Shaping a nanobody against a Paraclostridium response regulator

This site mixes aromatic and aliphatic side chains with exposed backbone and charged groups. A binder must cover the greasy parts while giving any polar group it buries a partner in place of water. The target is a LytR/AlgR family response regulator transcription factor from Paraclostridium, and the binder is a nanobody. All structures and binding outcomes here are computer predictions, not measurements.

Target sequence: MKIAICDDEKIYRDTVKSYIAKFSKSIDTSITIFEYDSGLKLLDDINDKDFDLIILDIVMDDIDGIETAKKIRFLDKEVCIVFLTNYSEYAIKGYGLNVYEYLLKESLNEEKLKKIILEVKKIKKLGL

Starting nanobody: QVQLVESGGGLVQAGGSLRLSCAASGRTDSIAIVGWFRQAPGKERDIVAAIVFSLDVTYYADSVKGRFTISRDNAKNTVYLQMNSLKPEDTAVYYCNAQDRFGWPKGEPNSWGQGTQVTVSS

Modelled complex:
């Protein structure tokens, strides 16, 4: 499973990686993580990496996560997008982008992230 | 898949109230967002209010702020639009729409209801 983490703040990328590392031993899935500190850098890799899941911050410099997700959907209709953000008031701007889930950074924990990854695995494996 | 049925529309005097219901059935655990939209004759369908389920965040169009309230009852799989202080310009067909978290990869997998007429007389 290929997972992209896109956030301009390294501490949040590290937090997500730490949670994945804790439960990756307990699930029957090889996980490869790719990190991006900007939406533009993520978009440069979209066609080459064939991501299964993108964990994306909404508020970022240059292009925000909403504009990033719009451009992703133009290129890839199938990738799962999860917004992970401090700024819940912007979540409604994702309306119509087929976002899998909206999460607050302050409420994220290992169990929520494990649940999301297991559901994405199930969908991609079964072609749902 | 999710099916939606709107209800609660009707004729009401200006200043009156109505409560619209959007009852969801089928795979309702897949709903991420529900939005209420309205369409007056000869106009485009405009968003009125929305609720993001995971965050419990609500949105309102400026024209309805303070008068309309969106809410949900998870036990009944129903989203409500409480409309107070109704004005003639609120006259429209009202639609609910659900964004499905499993509706990808098929492009624009939106679920719409059939609509309910709201008519506000002066």
């Amino acid at each position: 499973m290929k997972i992209a983490i896109c956030d301009d703040e390294k501490i949040y990328r590290d937090t997500v990686k730490s949670y994945i590392a804790k439960f990756s031993k307990s699930i029957d899935t090889s996980i490869t993580i790719f990190e991006y500190d900007s939406g533009l850098k993520l978009l440069d890799d979209i066609n080459d990496k064939d991501f299964d899941l993108i964990i994306l911050d909404i508020v970022m410099d240059d292009i925000d996560g909403i504009e990033t997700a719009k451009k992703i959907r133009f290129l890839d209709k199938e990738v799962c997008i999860v917004f992970l953000t401090n700024y819940s008031e912007y979540a409604i701007k994702g309306y119509g982008l087929n976002v899998y889930e909206y999460l607050l950074k302050e409420s994220l924990n290992e169990e929520k992230l494990k649940k999301i990854i297991l559901e994405v695995k199930k969908i991609k494996k079964l072609g749902l | 898949q999710v099916q939606l049925v709107e209800s609660g529309g009707g004729l009401v005097q200006a200043g009156g109230s109505l409560r619209l219901s959007c009852a969801a059935s089928g795979r309702t655990d897949s709903i991420a967002i529900v939005g209420w939209f309205r369409q007056a004759p000869g106009k485009e369908r405009d968003i009125v209010a929305a609720i993001v389920f995971s965050l419990d965040v609500t949105y309102y169009a400026d024209s309805v702020k303070g008068r309309f309230t969106i809410s949900r009852d998870n036990a009944k799989n129903t989203v409500y639009l409480q409309m107070n202080s109704l004005k003639p310009e609120d006259t429209a067909v009202y639609y609910c729409n659900a964004q499905d978290r499993f509706g990808w990869p098929k492009g624009e997998p939106n679920s719409w209801g059939q609509g309910t007429q709201v008519t506000v007389s002066s």

Numbering runs sequentially along each chain, without an antibody scheme. Each step alters the running best nanobody, and its swaps are kept only if it comes out ahead.

Q: What does Pro105 to Ala do in the binder's CDR3 loop?

A: It is predicted to be harmless but no better, so proline stays. Its ring rests on target Glu78, while alanine only grazes target Lys77, Glu78 and Asn98. New contacts elsewhere may offset the loss.

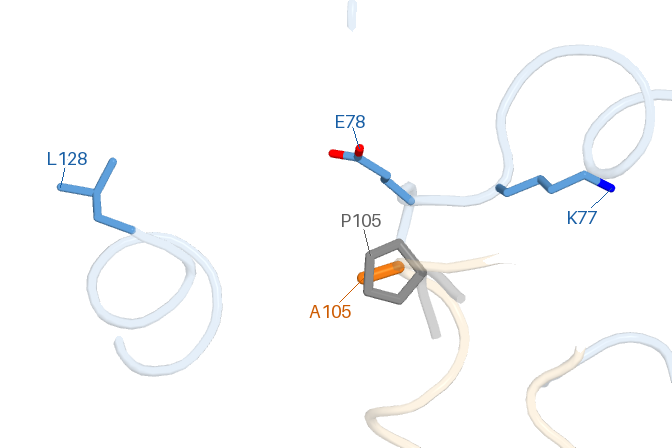
Pro105 to Ala, with the old side chain gray, the new one orange, and target Lys77, Glu78 and Leu128 blue. Here and below, any dashes link polar atoms that lie close in one sampled model; the text goes by what most predictions agree on, which may be fewer bonds.

Q: How does Gly35 to Thr fare in CDR1?

A: Computed binding goes down sharply. The glycine backbone hydrogen-bonds to target Tyr95, and the variant cannot be placed reliably. A branched side chain probably crowds a spot that glycine leaves open for the tyrosine.

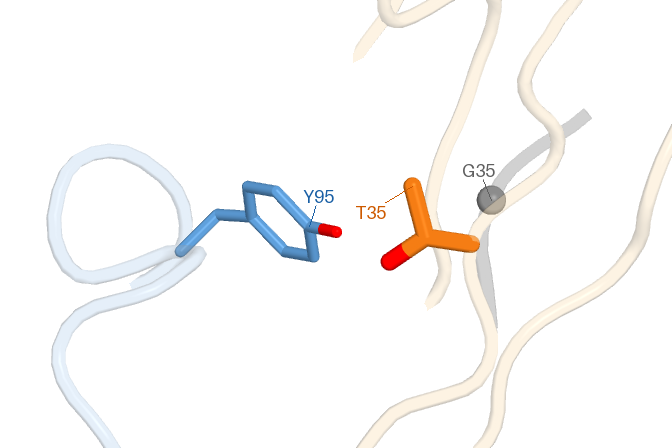
Gly35 to Thr beside target Tyr95.

Q: What follows from Val52 to Ile in CDR2?

A: The prediction is about level, and valine remains. Valine touches target Tyr102, and isoleucine, one carbon larger, also reaches target Ala91. There seems to be room, but the added contact brings no clear gain.

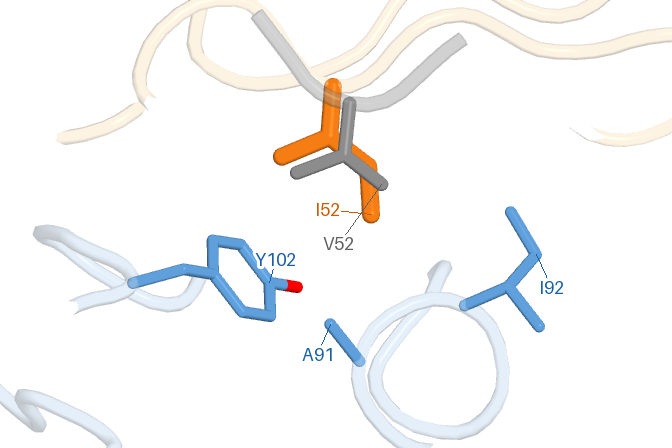
Val52 to Ile among target Ala91, Ile92 and Tyr102.

Q: What about Gln99 to Thr with Pro109 to Ile, both in CDR3?

A: The pair is disfavored by the calculation. Binder Gln99 lies against target Tyr95 and hydrogen-bonds to the backbone of target Gly96, while the proline rests on target Asn98. The variant has no dependable placement. Threonine may be too short for glutamine's bond, though either swap could be responsible.

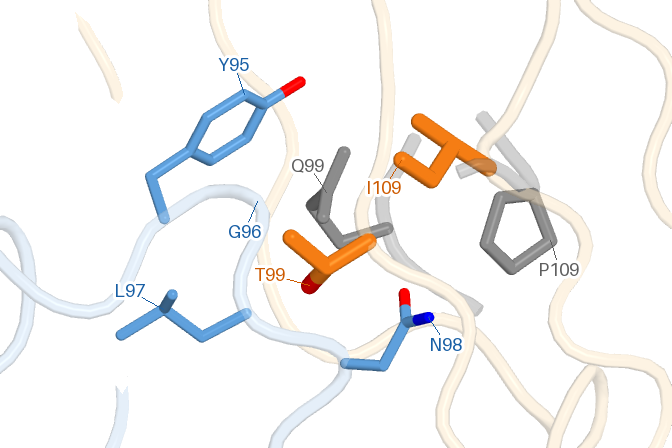
Gln99 to Thr and Pro109 to Ile along target Tyr95, Gly96, Leu97 and Asn98.

Q: What happens when Ile33 to Ala in CDR1 joins Phe102 to Tyr and Trp104 to His in CDR3?

A: The trio comes out ahead in the prediction and becomes the running best. Alanine keeps isoleucine's contact with target Tyr95 but loses target Tyr102. The binder's new Tyr102 covers target Tyr100 and Ile123, as phenylalanine did. Histidine gives up tryptophan's packing on target Glu78, Cys80, Asn98 and Ile123, and pairs backbone to backbone with target Lys77. Less bulk may let the loops settle differently, but no single swap can be credited.

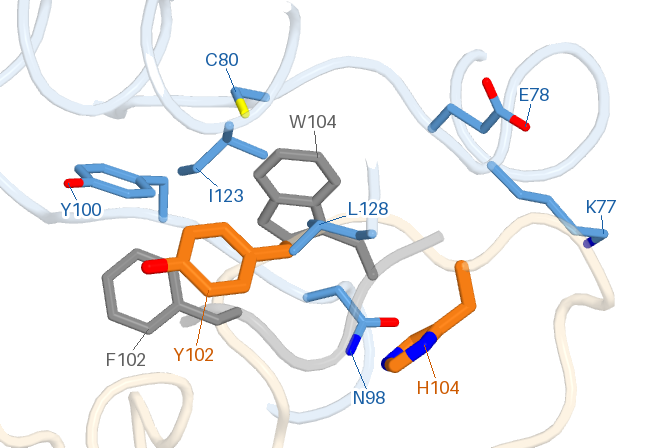
Trp104 to His and Phe102 to Tyr near target Lys77, Glu78, Cys80, Asn98, Tyr100 and Ile123.

Q: How does Gln99 to Met compare?

A: It is predicted to be very harmful, with no credible bound arrangement. Methionine has similar length but lacks the amide that bonds to the backbone of target Gly96. As with threonine, the result suggests that this position needs both reach and a hydrogen-bond donor.

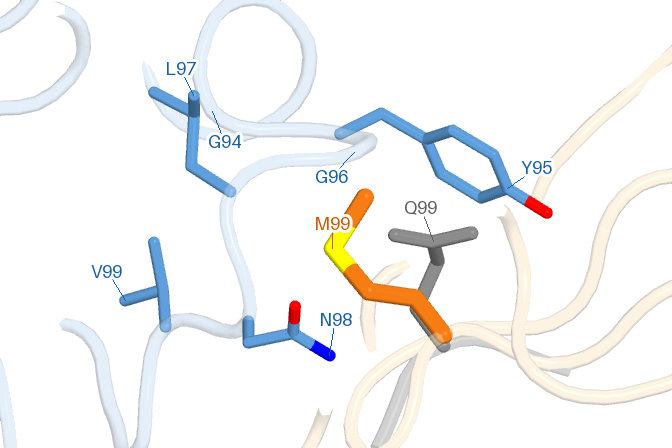
Gln99 to Met, overlaid on the earlier pose, near target Tyr95, Gly96 and Asn98.

Q: What does Asn97 to Phe do in CDR3?

A: The design falls far behind in the prediction. Asparagine hydrogen-bonds to target Tyr95 through both its backbone and its side chain. Phenylalanine adds bulk and removes the polar group, which may explain why no reliable complex emerges.

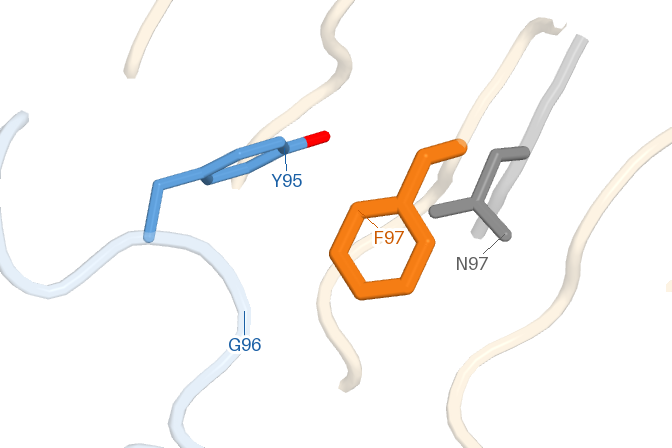
Asn97 to Phe beside target Tyr95 and Gly96.

Q: What comes of Gly35 to Asn, Ser54 to Gly and Gly103 to Leu, one in each CDR?

A: The calculation strongly disfavors them, and the binder's placement becomes uncertain. Beforehand, binder Gly35 bonds to target Tyr95, the serine touches target Glu101 and bonds to the backbone of target Tyr102, and binder Gly103 skims the target around Lys77. Crowding at position 35 would fit the threonine result, but this step does not isolate it.

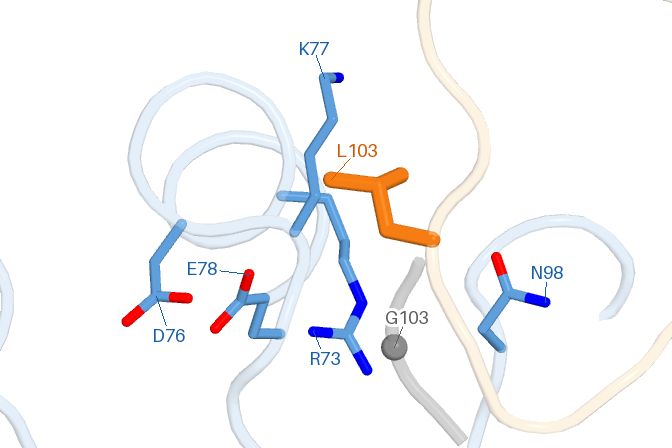
Gly103 to Leu, overlaid on the earlier pose, near target Arg73, Lys77, Glu78 and Asn98.

Q: And Ala33 to Leu, Gly35 to Ser and Tyr102 to Asn together?

A: Computed binding drops steeply, leaving no trustworthy view of the new contacts. Both CDR1 swaps add bulk beside target Tyr95, while asparagine removes the ring that covers target Tyr100 and Ile123. Any of these could contribute.

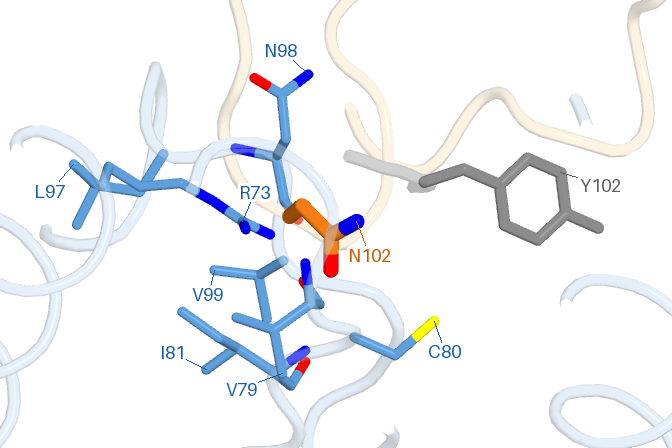
Binder Tyr102 to Asn, overlaid on the earlier pose, near target Cys80, Leu97, Asn98 and Val99.

Q: What does His104 to Tyr change?

A: The swap is predicted to be about neutral, so histidine stays. Tyrosine keeps the backbone bond to target Lys77 and adds packing against that residue and target Asn98. Meanwhile binder Leu55 loses target Leu104, so gains and losses may cancel.

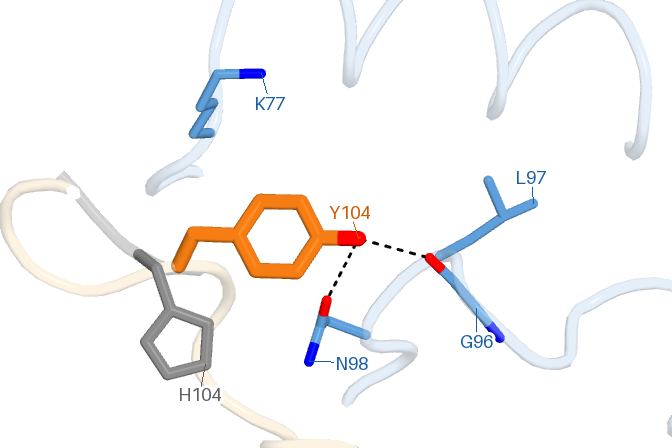
His104 to Tyr near target Lys77, Gly96, Leu97 and Asn98.

Q: How do Ser54 to Tyr and Tyr59 to Asp in CDR2 fare with Gly107 to Asp in CDR3?

A: They come out behind in the prediction. The new tyrosine touches target Glu101, Leu103 and Lys112 but loses serine's bond to the backbone of target Tyr102. Binder Asp59 replaces a ring on target Ile92, touching target Glu89 and bonding to the backbone of target Ala91 and Ile92. Binder Asp107 finds no lasting partner where glycine brushed target Lys77. The lost serine bond or repulsion between acids may outweigh the new contacts.

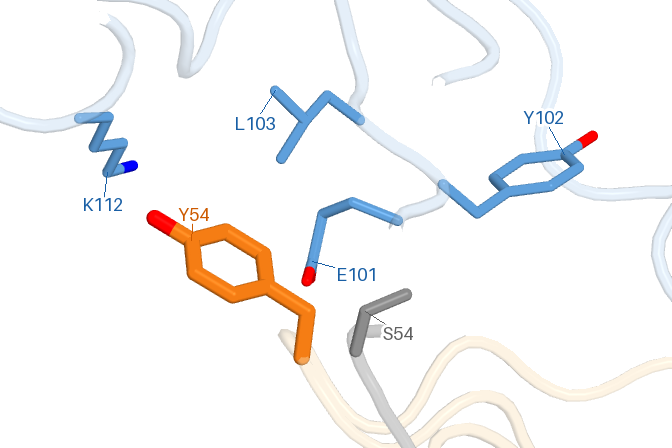
Ser54 to Tyr among target Glu101, Tyr102, Leu103 and Lys112.

Q: What is the effect of Asp100 to Ala in CDR3?

A: Computed binding goes up, and alanine is carried forward. Either residue bonds to target Asn98 through its own backbone. Elsewhere, binder Ser54 regains a hydrogen bond to target Glu101, and binder His104 loses its bond to target Lys77. These contacts do not clearly explain the gain. Shedding a negative charge near a site with several glutamates may help.

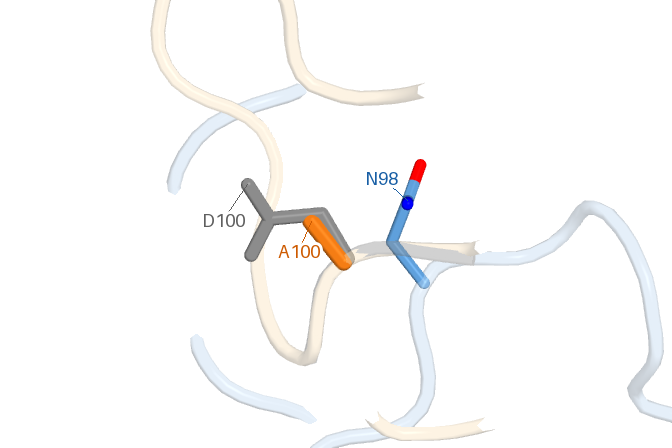
Asp100 to Ala beside target Asn98.

Q: Where does Gly103 to Ile lead?

A: It is predicted to be helpful and joins the running best. Glycine's backbone bond with target Lys77 gives way to packing against target Lys77 and Asn98. Isoleucine may bury more surface and stiffen the loop. The similar leucine was tried only alongside other swaps, which may have caused that predicted loss.

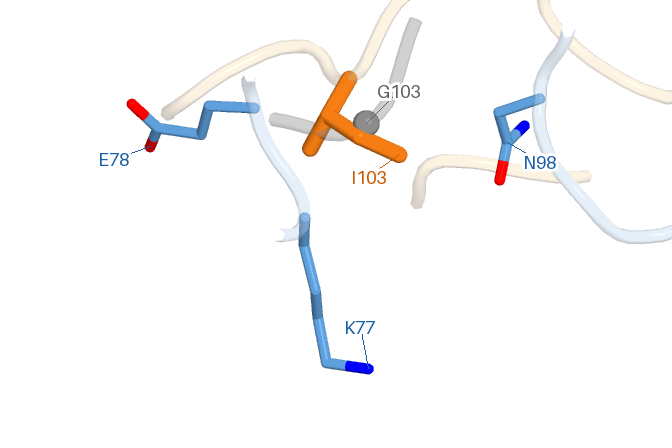
Gly103 to Ile near target Lys77, Glu78 and Asn98.

Q: What happens with Asn97 to Tyr?

A: It is heavily disfavored by the calculation, and no convincing complex is found. Tyrosine can hydrogen-bond, yet it fares as phenylalanine did. Asparagine's bonding to target Tyr95 therefore probably depends on compact size and geometry.

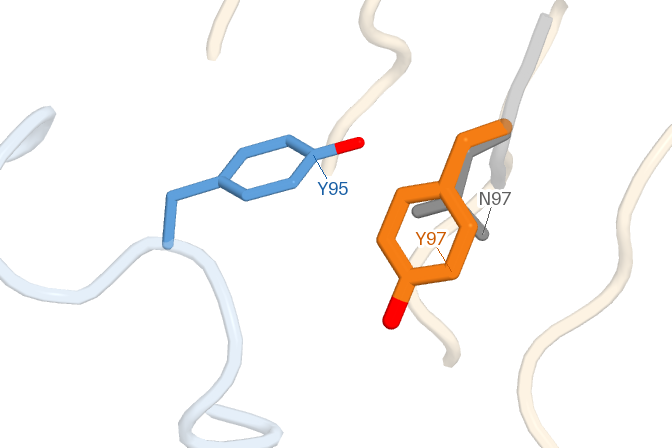
Asn97 to Tyr, overlaid on the earlier pose, beside target Tyr95.

Q: What results from Val52 to Ile in CDR2 with Asn110 to Glu in CDR3?

A: The pair is favored by the calculation, and both are kept. Isoleucine touches target Ala91, Ile92 and Tyr102, as valine does by now. Glutamate drops asparagine's hydrogen bond to target Asn98 and has no stable partner, while the backbone of binder Pro109 gains a bond to that residue. Isoleucine alone was neutral earlier, but in a different design, so the credit remains unassigned.

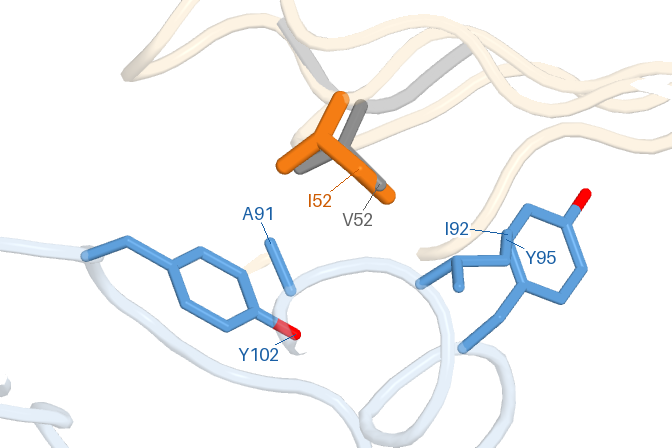
Val52 to Ile among target Ala91, Ile92, Tyr95 and Tyr102.

This design is the overall best, far ahead of the start in predicted binding and with a confidently modelled interface. It carries Ile33 to Ala, Val52 to Ile, Asp100 to Ala, Phe102 to Tyr, Gly103 to Ile, Trp104 to His and Asn110 to Glu.

Final nanobody: QVQLVESGGGLVQAGGSLRLSCAASGRTDSIAAVGWFRQAPGKERDIVAAIIFSLDVTYYADSVKGRFTISRDNAKNTVYLQMNSLKPEDTAVYYCNAQARYIHPKGEPESWGQGTQVTVSS

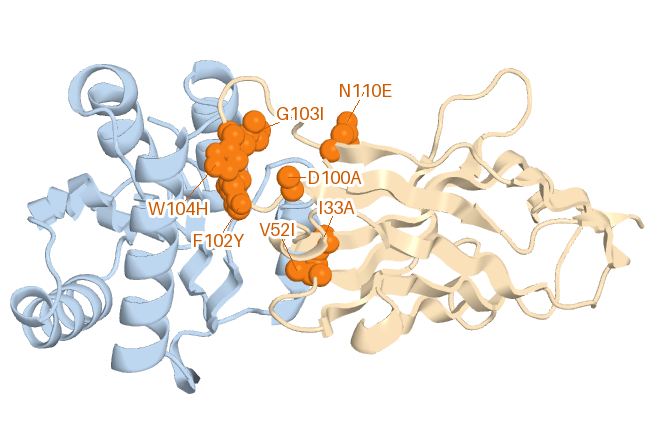
The whole final complex, with the target pale blue, the binder pale orange and the side chains that differ from the start as orange spheres.

Above all, the predictions favor a close fit around target Tyr95, supplied by binder Ala33, Gly35, Phe37, Ala50, Asn97 and Gln99. They prefer glycine at 35, a short amide at 97 and a longer amide at 99 that reaches the target backbone.

In CDR2, the favored design lays binder Ile52, Leu55, Val57 and Tyr59 over the largely hydrophobic patch of target Ser88, Ala91, Ile92, Tyr102 and Leu104, with small, polar binder Ser54 supplying hydrogen bonds. In CDR3, it puts an aromatic ring at 102 against target Tyr100 and Ile123, and pairs binder Arg101 with target Glu119. The calculation prefers alanine to aspartate at binder position 100 and isoleucine to glycine at 103, while 104 and 105 appear more tolerant.

The predictions argue against adding a side chain at binder position 35, placing a ring at 97 or removing the amide at 99. They also caution against trading away established interactions simply to touch more of the target.